The target is a DUF3572 domain-containing protein from Hyphomicrobiales, possibly a single domain of it.

Target sequence: MPKDENSNMQAESIAISALAFIAGDAELLPRFLAITGIEAASIRQAAREPGFLAGVLDFLLAHEPSLMRFASETGTDPASVAEARRRLPNGDDRFEAST

The binder is an antibody Fv with a heavy chain (HC) and a light chain (LC), each numbered sequentially.

Starting design: VH: EVQLVQSGAEVKKPGASVKVSCKASGYNIKFYIIHWVRQAPGQGLEWIGGINPRNGKTIYRRKFQGRVTMTADTSTSTVYMELSSLRSEDTAVYYCARSTLSGFAYWGQGTLVTVSS VL: DVQVTQSPSSLSASVGDRVTITCRSSQSVADEVGYNLLSWYLHKPGKAPQLLIYEDSNRASGVPDRFSGSGSGTDFTLTISSLQPEDFATYYCMQYLQLPFTFGQGTKVEIK

Folding the sequences together gives this model.
């Protein structure tokens, strides 16, 4: 199938929803910061960097209980999260084949 | 897919230093902490420390403090671990690993460092 | 530091056997919600360690269902329900609640 421009917008929307889910969770947020090494004061700056949204989805996809809770609480199909990750760029231009 | 590829085996004399590299692909290293773990012959796995590649901040296990230095080069997606004042008991396979909520899900292939007189 | 102690140090078993390995932490490894931050790894010479179990009982992606984990308090168990030829390896538990992260000393599973 040809690329769907709405699918790219949906992928970013899912990733932003995932970030909001993490940021609003008293347990997940500290773990997200500890795992990524991102300081709380820097999260808005990090969010502007290429590959941040992909990293947010990688965080959830690596932890099935959190992924399932995100899916349940937001009405987002877990398969859609995986597809969103595949559509988002890694932000590593020299080492990523984006195809 | 996430891959961590390490530099090749090293043979060193006591008192020398060794620098092992770990090159990441499949994600942006600025967004995840990298840890180093070793296994000496006949011994178990031992955590050495970790580095935040975004800002270069490090945490080292106390026994390695003063002898280990971890650095990162985000432009080449590579982290480094340098161990100085080598002793025979530093002979080990050294691994880099990426932190996730699930512990260490992604590992480098390992780098054998042999320290012999 | 949290000490993590495994038993046994080694065992001999046949293909098809049920194998049980235990791990004890010197203090709680539970996070604020009560999840135990204890993971299990399989390690073969010449290969990288492989994550099997995280949060004491969750199987990592792609890990066969013959591997299971459980825990209560500071006592944790890895069970292999029917040992396969590829399962002969050394197994490690690791606590990752607090730094420094600490491994058990390992359990070598050998073919009888």
């Amino acid at each position: 199938m040809p690329k769907d421009e709405n699918s790219n917008m949906q992928a970013e929307s899912i990733a932003i929803s995932a970030l909001a889910f993490i940021a609003g969770d008293a347990e997940l947020l500290p773990r997200f910061l500890a795992i990524t090494g991102i300081e709380a004061a820097s999260i808005r700056q990090a969010a502007r960097e290429p590959g941040f949204l992909a990293g947010v989805l990688d965080f959830l996809l690596a932890h099935e209980p959190s992924l399932m809770r995100f899916a349940s609480e937001t009405g987002t199909d877990p398969a859609s999260v995986a597809e969103a990750r595949r559509r988002l760029p890694n932000g590593d231009d020299r080492f990523e084949a984006s195809t | 897919e996430v891959q961590l590829v390490q530099s090749g085996a090293e043979v060193k004399k006591p008192g020398a230093s060794v620098k092992v590299s770990c090159k990441a692909s499949g994600y942006n290293i600025k967004f995840y902490i990298i840890h180093w773990v070793r296994q000496a012959p006949g011994q178990g796995l031992e955590w050495i420390g970790g580095i935040n590649p975004r800002n270069g901040k490090t945490i080292y296990r106390r026994k390695f403090q003063g002898r280990v230095t971890m650095t990162a080069d985000t432009s080449t997606s590579t982290v480094y671990m340098e161990l100085s004042s080598l002793r025979s008991e530093d002979t080990a396979v050294y691994y880099c690993a990426r932190s996730t909520l699930s512990g260490f899900a992604y590992w480098g292939q390992g780098t054998l460092v042999t320290v012999s007189s | 530091d949290v000490q993590v102690t495994q038993s046994p140090s080694s065992l001999s078993a046949s293909v098809g056997d049920r194998v049980t390995i235990t791990c004890r932490s010197s203090q709680s490894v539970a996070d604020e919600v009560g999840y135990n931050l204890l993971s299990w790894y399989l390690h073969k010479p010449g290969k990288a360690p492989q994550l099997l179990i995280y949060e004491d009982s969750n199987r990592a992606s792609g890990v066969p269902d013959r591997f299971s984990g459980s825990g209560s308090g500071t006592d944790f168990t890895l069970t292999i329900s029917s040992l396969q030829p590829e399962d002969f390896a050394t197994y490690y538990c690791m606590q990752y609640l607090q730094l420094p992260f600490t491994f058990g000393q390992g359990t070598k599973v050998e073919i009888k």

The site spans target helices and loops, with hydrophobic Ile35, Phe52 and Phe59 accompanied by polar Glu27, Arg31, Glu49 and His63. Every structure and binding verdict here comes from computation, not measurement. Each round makes one change to the parent, the best design so far.

## Round 1: HC Tyr32

Problem: Is predicted binding stronger or weaker with HC Tyr32→Arg in CDR-H1?

Solution: Weaker, so the parent stays. The tyrosine rests against target Ile35, Thr36 and Asp58 and hydrogen-bonds to the backbone of Gly55 and Phe59. The variant cannot be placed reliably, perhaps because a long, charged side chain suits this partly hydrophobic spot poorly.

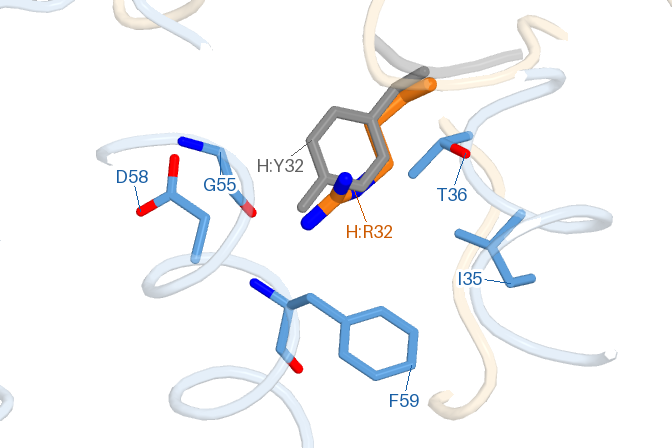
HC Tyr32→Arg overlaid on the parent's pose, with the old side chain gray, the new one orange, and target Ile35, Thr36 and Phe59 blue. Throughout, dashed lines are the polar contacts of just the one model drawn; the text goes by what most predictions agree on, which may be fewer bonds.

## Round 2: LC Val33

Problem: Does LC Val33→Tyr in CDR-L1 improve predicted binding over the parent?

Solution: Yes, and the change is kept. Both residues lie against target Glu27, but the ring may offer more surface. Elsewhere, HC Gly26 and Asn28 gain backbone hydrogen bonds to target Asp92 and Asn90, while HC Leu101 loses one to target Arg31.

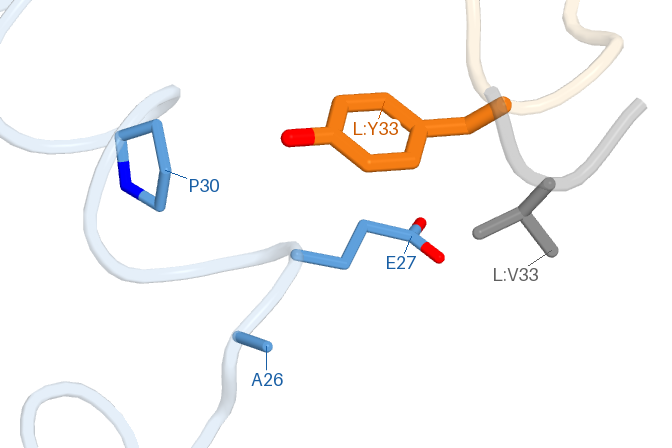
LC Val33→Tyr with target Ala26, Glu27 and Pro30.

## Round 3: LC Tyr35

Problem: Evaluate LC Tyr35→Met in CDR-L1: a better, worse or equivalent predicted binder?

Solution: Far worse. The tyrosine touches target Glu27 and Arg31 and hydrogen-bonds to the glutamate. Methionine yields no dependable pose, suggesting that a flexible chain cannot replace the hydroxyl-bearing ring.

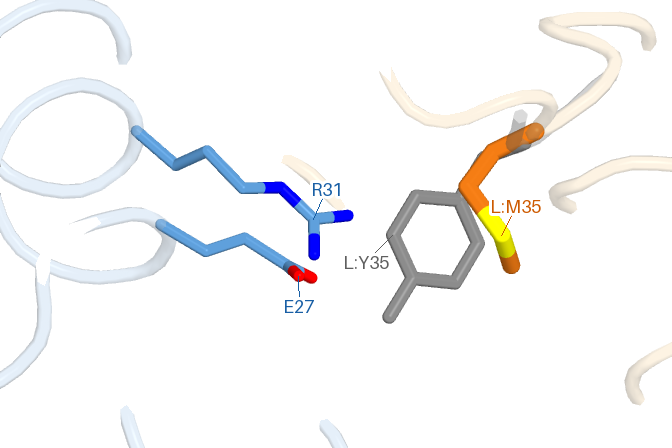
LC Tyr35→Met on the parent's pose, with target Glu27 and Arg31.

## Round 4: HC Tyr27

Problem: What is the predicted binding consequence of HC Tyr27→Phe in CDR-H1?

Solution: A steep decline. The tyrosine only grazes target Asp58, Arg85, Asn90 and Asp92, yet removing its hydroxyl leaves the pose uncertain. Such light contacts do not explain so large a loss.

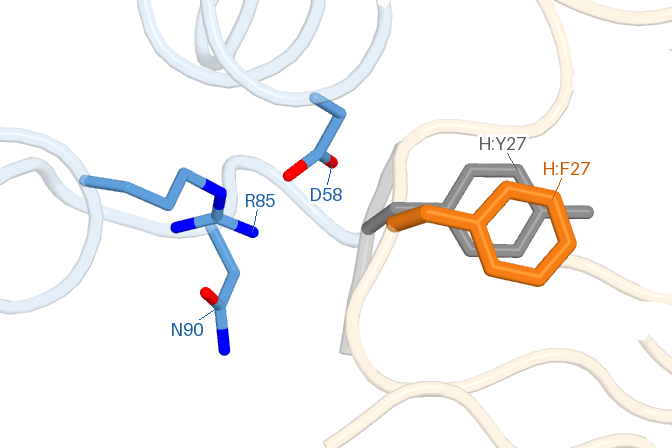
HC Tyr27→Phe on the parent's pose, with target Asp58, Arg85 and Asn90.

## Round 5: LC Glu55

Problem: Which way does computed affinity move with LC Glu55→Leu in CDR-L2?

Solution: Sharply downward. The glutamate forms a salt bridge with target Arg31 and a hydrogen bond to His63. Leucine can make neither, which probably explains why no convincing complex emerges.

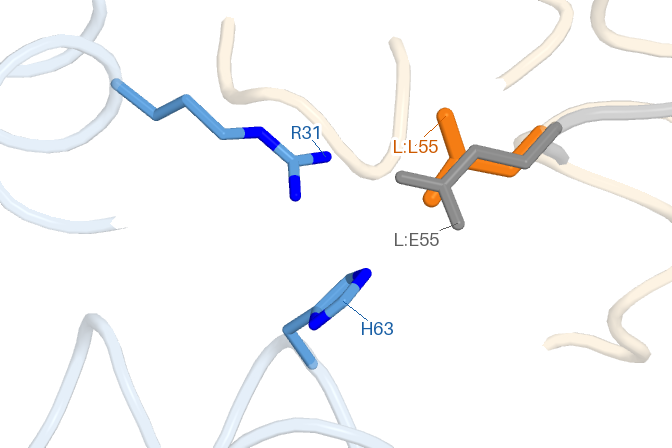
LC Glu55→Leu on the parent's pose, with target Arg31 and His63.

## Round 6: LC Asp31

Problem: Pick the word for predicted binding with LC Asp31→Thr in CDR-L1: stronger or weaker?

Solution: Stronger, and this becomes the parent. The aspartate has no lasting contact, whereas threonine brushes target Glu27. Removing a negative charge near that glutamate may ease repulsion. HC Leu101 regains its bond to target Arg31 and LC Tyr33 reaches target Ala26, although LC Tyr35 loses its Glu27 hydrogen bond and its Arg31 contact.

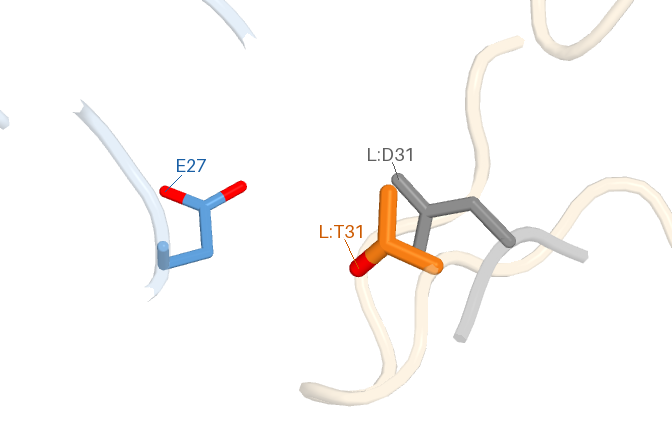
LC Asp31→Thr with target Glu27.

## Round 7: HC Phe31

Problem: Is HC Phe31→His in CDR-H1 expected to improve binding?

Solution: No, predicted binding falls greatly. The phenylalanine nestles among target Ile38, Ala46, Glu49, Gly51 and Phe52. Histidine gives no trustworthy pose, plausibly because its smaller, polar ring is a poor match for these mostly nonpolar neighbors.

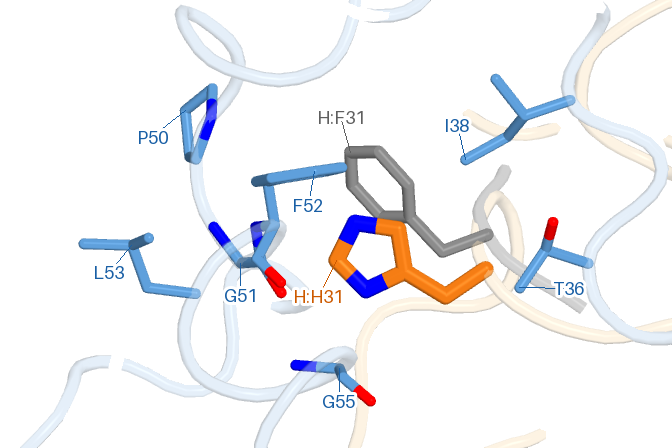
HC Phe31→His on the parent's pose, with target Ile38, Gly51 and Phe52.

## Round 8: LC Leu37

Problem: Does LC Leu37→Val in CDR-L1 make a better, worse or equivalent modelled binder?

Solution: Equivalent, so the parent stays. The shorter valine gives up leucine's contact with target Arg31. HC Leu101 also loses its bond to Arg31 and its contact with target Ile35, so these interactions appear dispensable here.

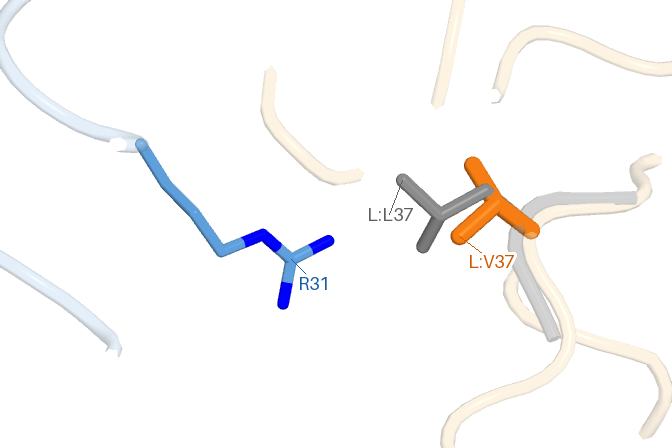
LC Leu37→Val with target Arg31.

## Round 9: HC Arg54

Problem: What is the predicted effect on binding of HC Arg54→His in CDR-H2?

Solution: Decline. Arginine forms a salt bridge with target Glu49, while histidine holds no consistent contact. It probably lacks both the reach and the charge.

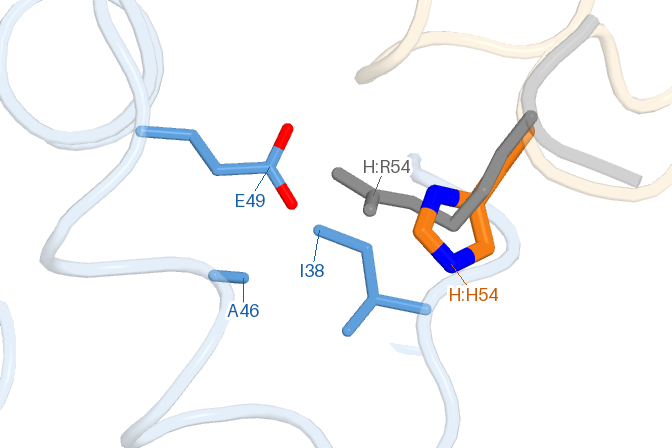
HC Arg54→His with target Ile38, Ala46 and Glu49.

## Round 10: HC Tyr32

Problem: Where does predicted affinity go with HC Tyr32→Gln?

Solution: It stays about level, and the parent is retained. Glutamine merely skims target Ile35 and Thr36 and lacks tyrosine's bonds to the target backbone. The salt bridge from HC Lys57 to target Glu39 also goes. The ring thus seems optional, hinting that the trouble in round 1 is arginine's charge or length.

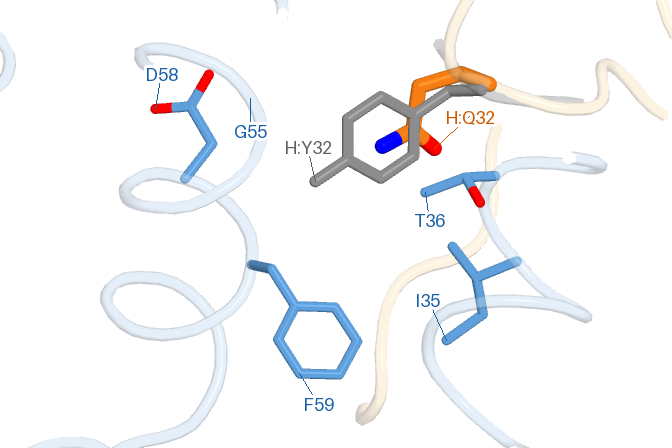
HC Tyr32→Gln with target Ile35, Thr36, Gly55 and Phe59.

## Round 11: HC Tyr27

Problem: Does HC Tyr27→His make computed binding stronger or weaker?

Solution: Weaker. Histidine keeps faint contacts with target Asn90 and Asp92 but loses the one with Asp58. Since phenylalanine also fares badly, the whole tyrosine may help shape CDR-H1, though the contacts cannot establish this.

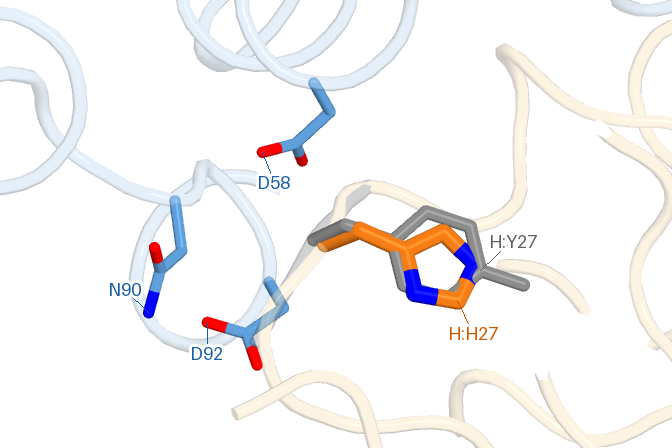
HC Tyr27→His with target Asp58, Asn90 and Asp92.

## Round 12: HC Thr100

Problem: Compared with the parent, does HC Thr100→Tyr in CDR-H3 improve predicted binding?

Solution: No, it drops severely. Threonine sits against target Ala62, and the variant finds no reliable placement. There is probably too little room for a large ring.

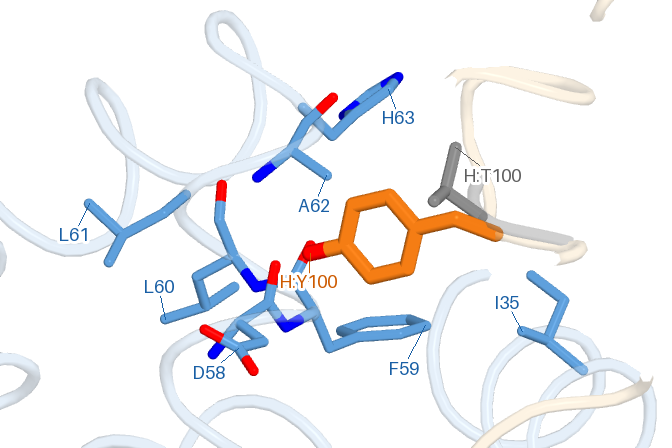
HC Thr100→Tyr on the parent's pose, with target Phe59, Ala62 and His63.

## Round 13: HC Arg98

Problem: Judge HC Arg98→Phe in CDR-H3: better, worse or equivalent in predicted binding?

Solution: Far better, and the change is carried forward. Arginine only brushes target Asp58 and phenylalanine has no stable target contact, so the benefit looks indirect. HC Phe31 trades target Ile38 and Glu49 for Phe32, Thr36 and Gly55, while HC Asn28 loses a hydrogen bond to target Gly91. The new ring may reposition CDR-H1, seating HC Phe31 in more hydrophobic surroundings.

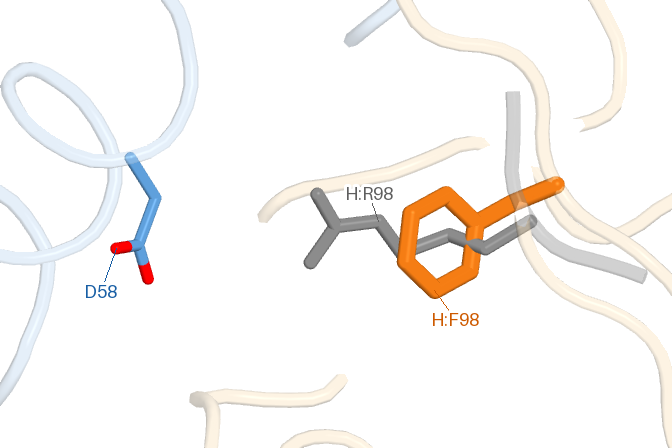
HC Arg98→Phe with target Asp58.

## Round 14: HC Arg54

Problem: On this new parent, what is the predicted binding consequence of HC Arg54→His?

Solution: A large decline. Histidine touches target Glu49 but loses arginine's salt bridge to it and the contact with Ile38. HC Gly26 and Asn28 also lose their bonds to target Asp92 and Asn90. As in round 9, a long, positive side chain appears to matter.

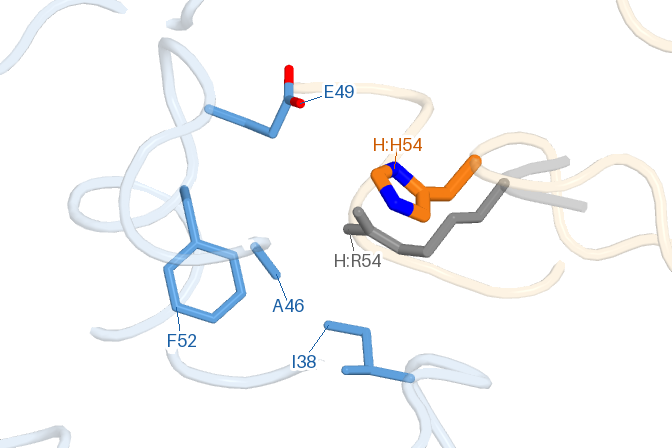
HC Arg54→His with target Ile38, Ala46, Glu49 and Phe52.

## Round 15: LC Tyr35

Problem: In which direction does modelled affinity move with LC Tyr35→Phe?

Solution: Far downward. Tyrosine leans on target Glu27, and phenylalanine leaves the complex poorly defined. The hydroxyl seems important, but it makes no hydrogen bond to the target in this parent, so the contacts do not show why.

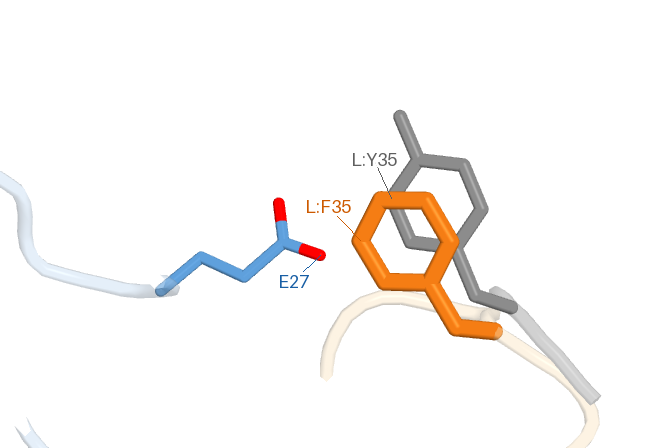
LC Tyr35→Phe on the parent's pose, with target Glu27.

## What this target wants

The best design comes from round 13 and carries LC Val33→Tyr, LC Asp31→Thr and HC Arg98→Phe. It is predicted to bind far better than the start.

Final design: VH: EVQLVQSGAEVKKPGASVKVSCKASGYNIKFYIIHWVRQAPGQGLEWIGGINPRNGKTIYRRKFQGRVTMTADTSTSTVYMELSSLRSEDTAVYYCAFSTLSGFAYWGQGTLVTVSS VL: DVQVTQSPSSLSASVGDRVTITCRSSQSVATEYGYNLLSWYLHKPGKAPQLLIYEDSNRASGVPDRFSGSGSGTDFTLTISSLQPEDFATYYCMQYLQLPFTFGQGTKVEIK

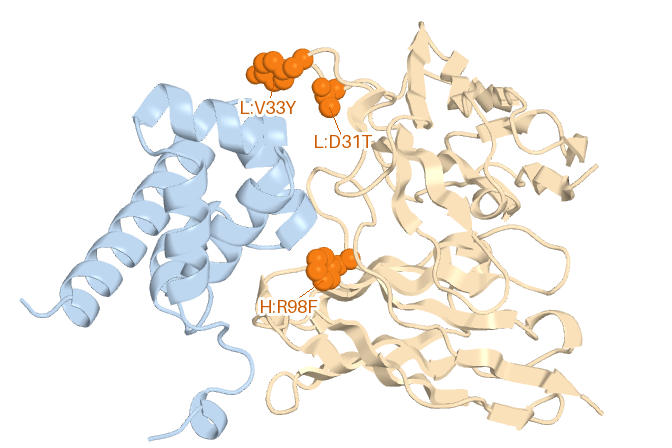
The final complex, with the target pale blue, the binder pale orange and the changed side chains as orange spheres.

The predictions favor a hydrophobic center. HC Phe31 sits among target Phe32, Phe52, Val56 and Phe59, apparently helped by phenylalanine at HC 98. HC Leu101 covers target Leu28, Ile35 and Phe59, and HC Ile33 pairs its backbone with target Ile35, though neither is varied here.

Around that center, they favor complementary charges: HC Arg54 against target Glu49, and LC Glu55 against target Arg31. Near target Glu27, they prefer tyrosines at LC 33 and 35 and neutral threonine over aspartate at LC 31.

Glutamine at HC 32 and valine at LC 37 are tolerated without gain. The predictions argue against breaking the salt bridges of HC Arg54 and LC Glu55, and against a polar ring at HC 31, arginine at HC 32 or a bulky ring at HC 100. They also disfavor replacing HC Tyr27 or LC Tyr35, even with phenylalanine.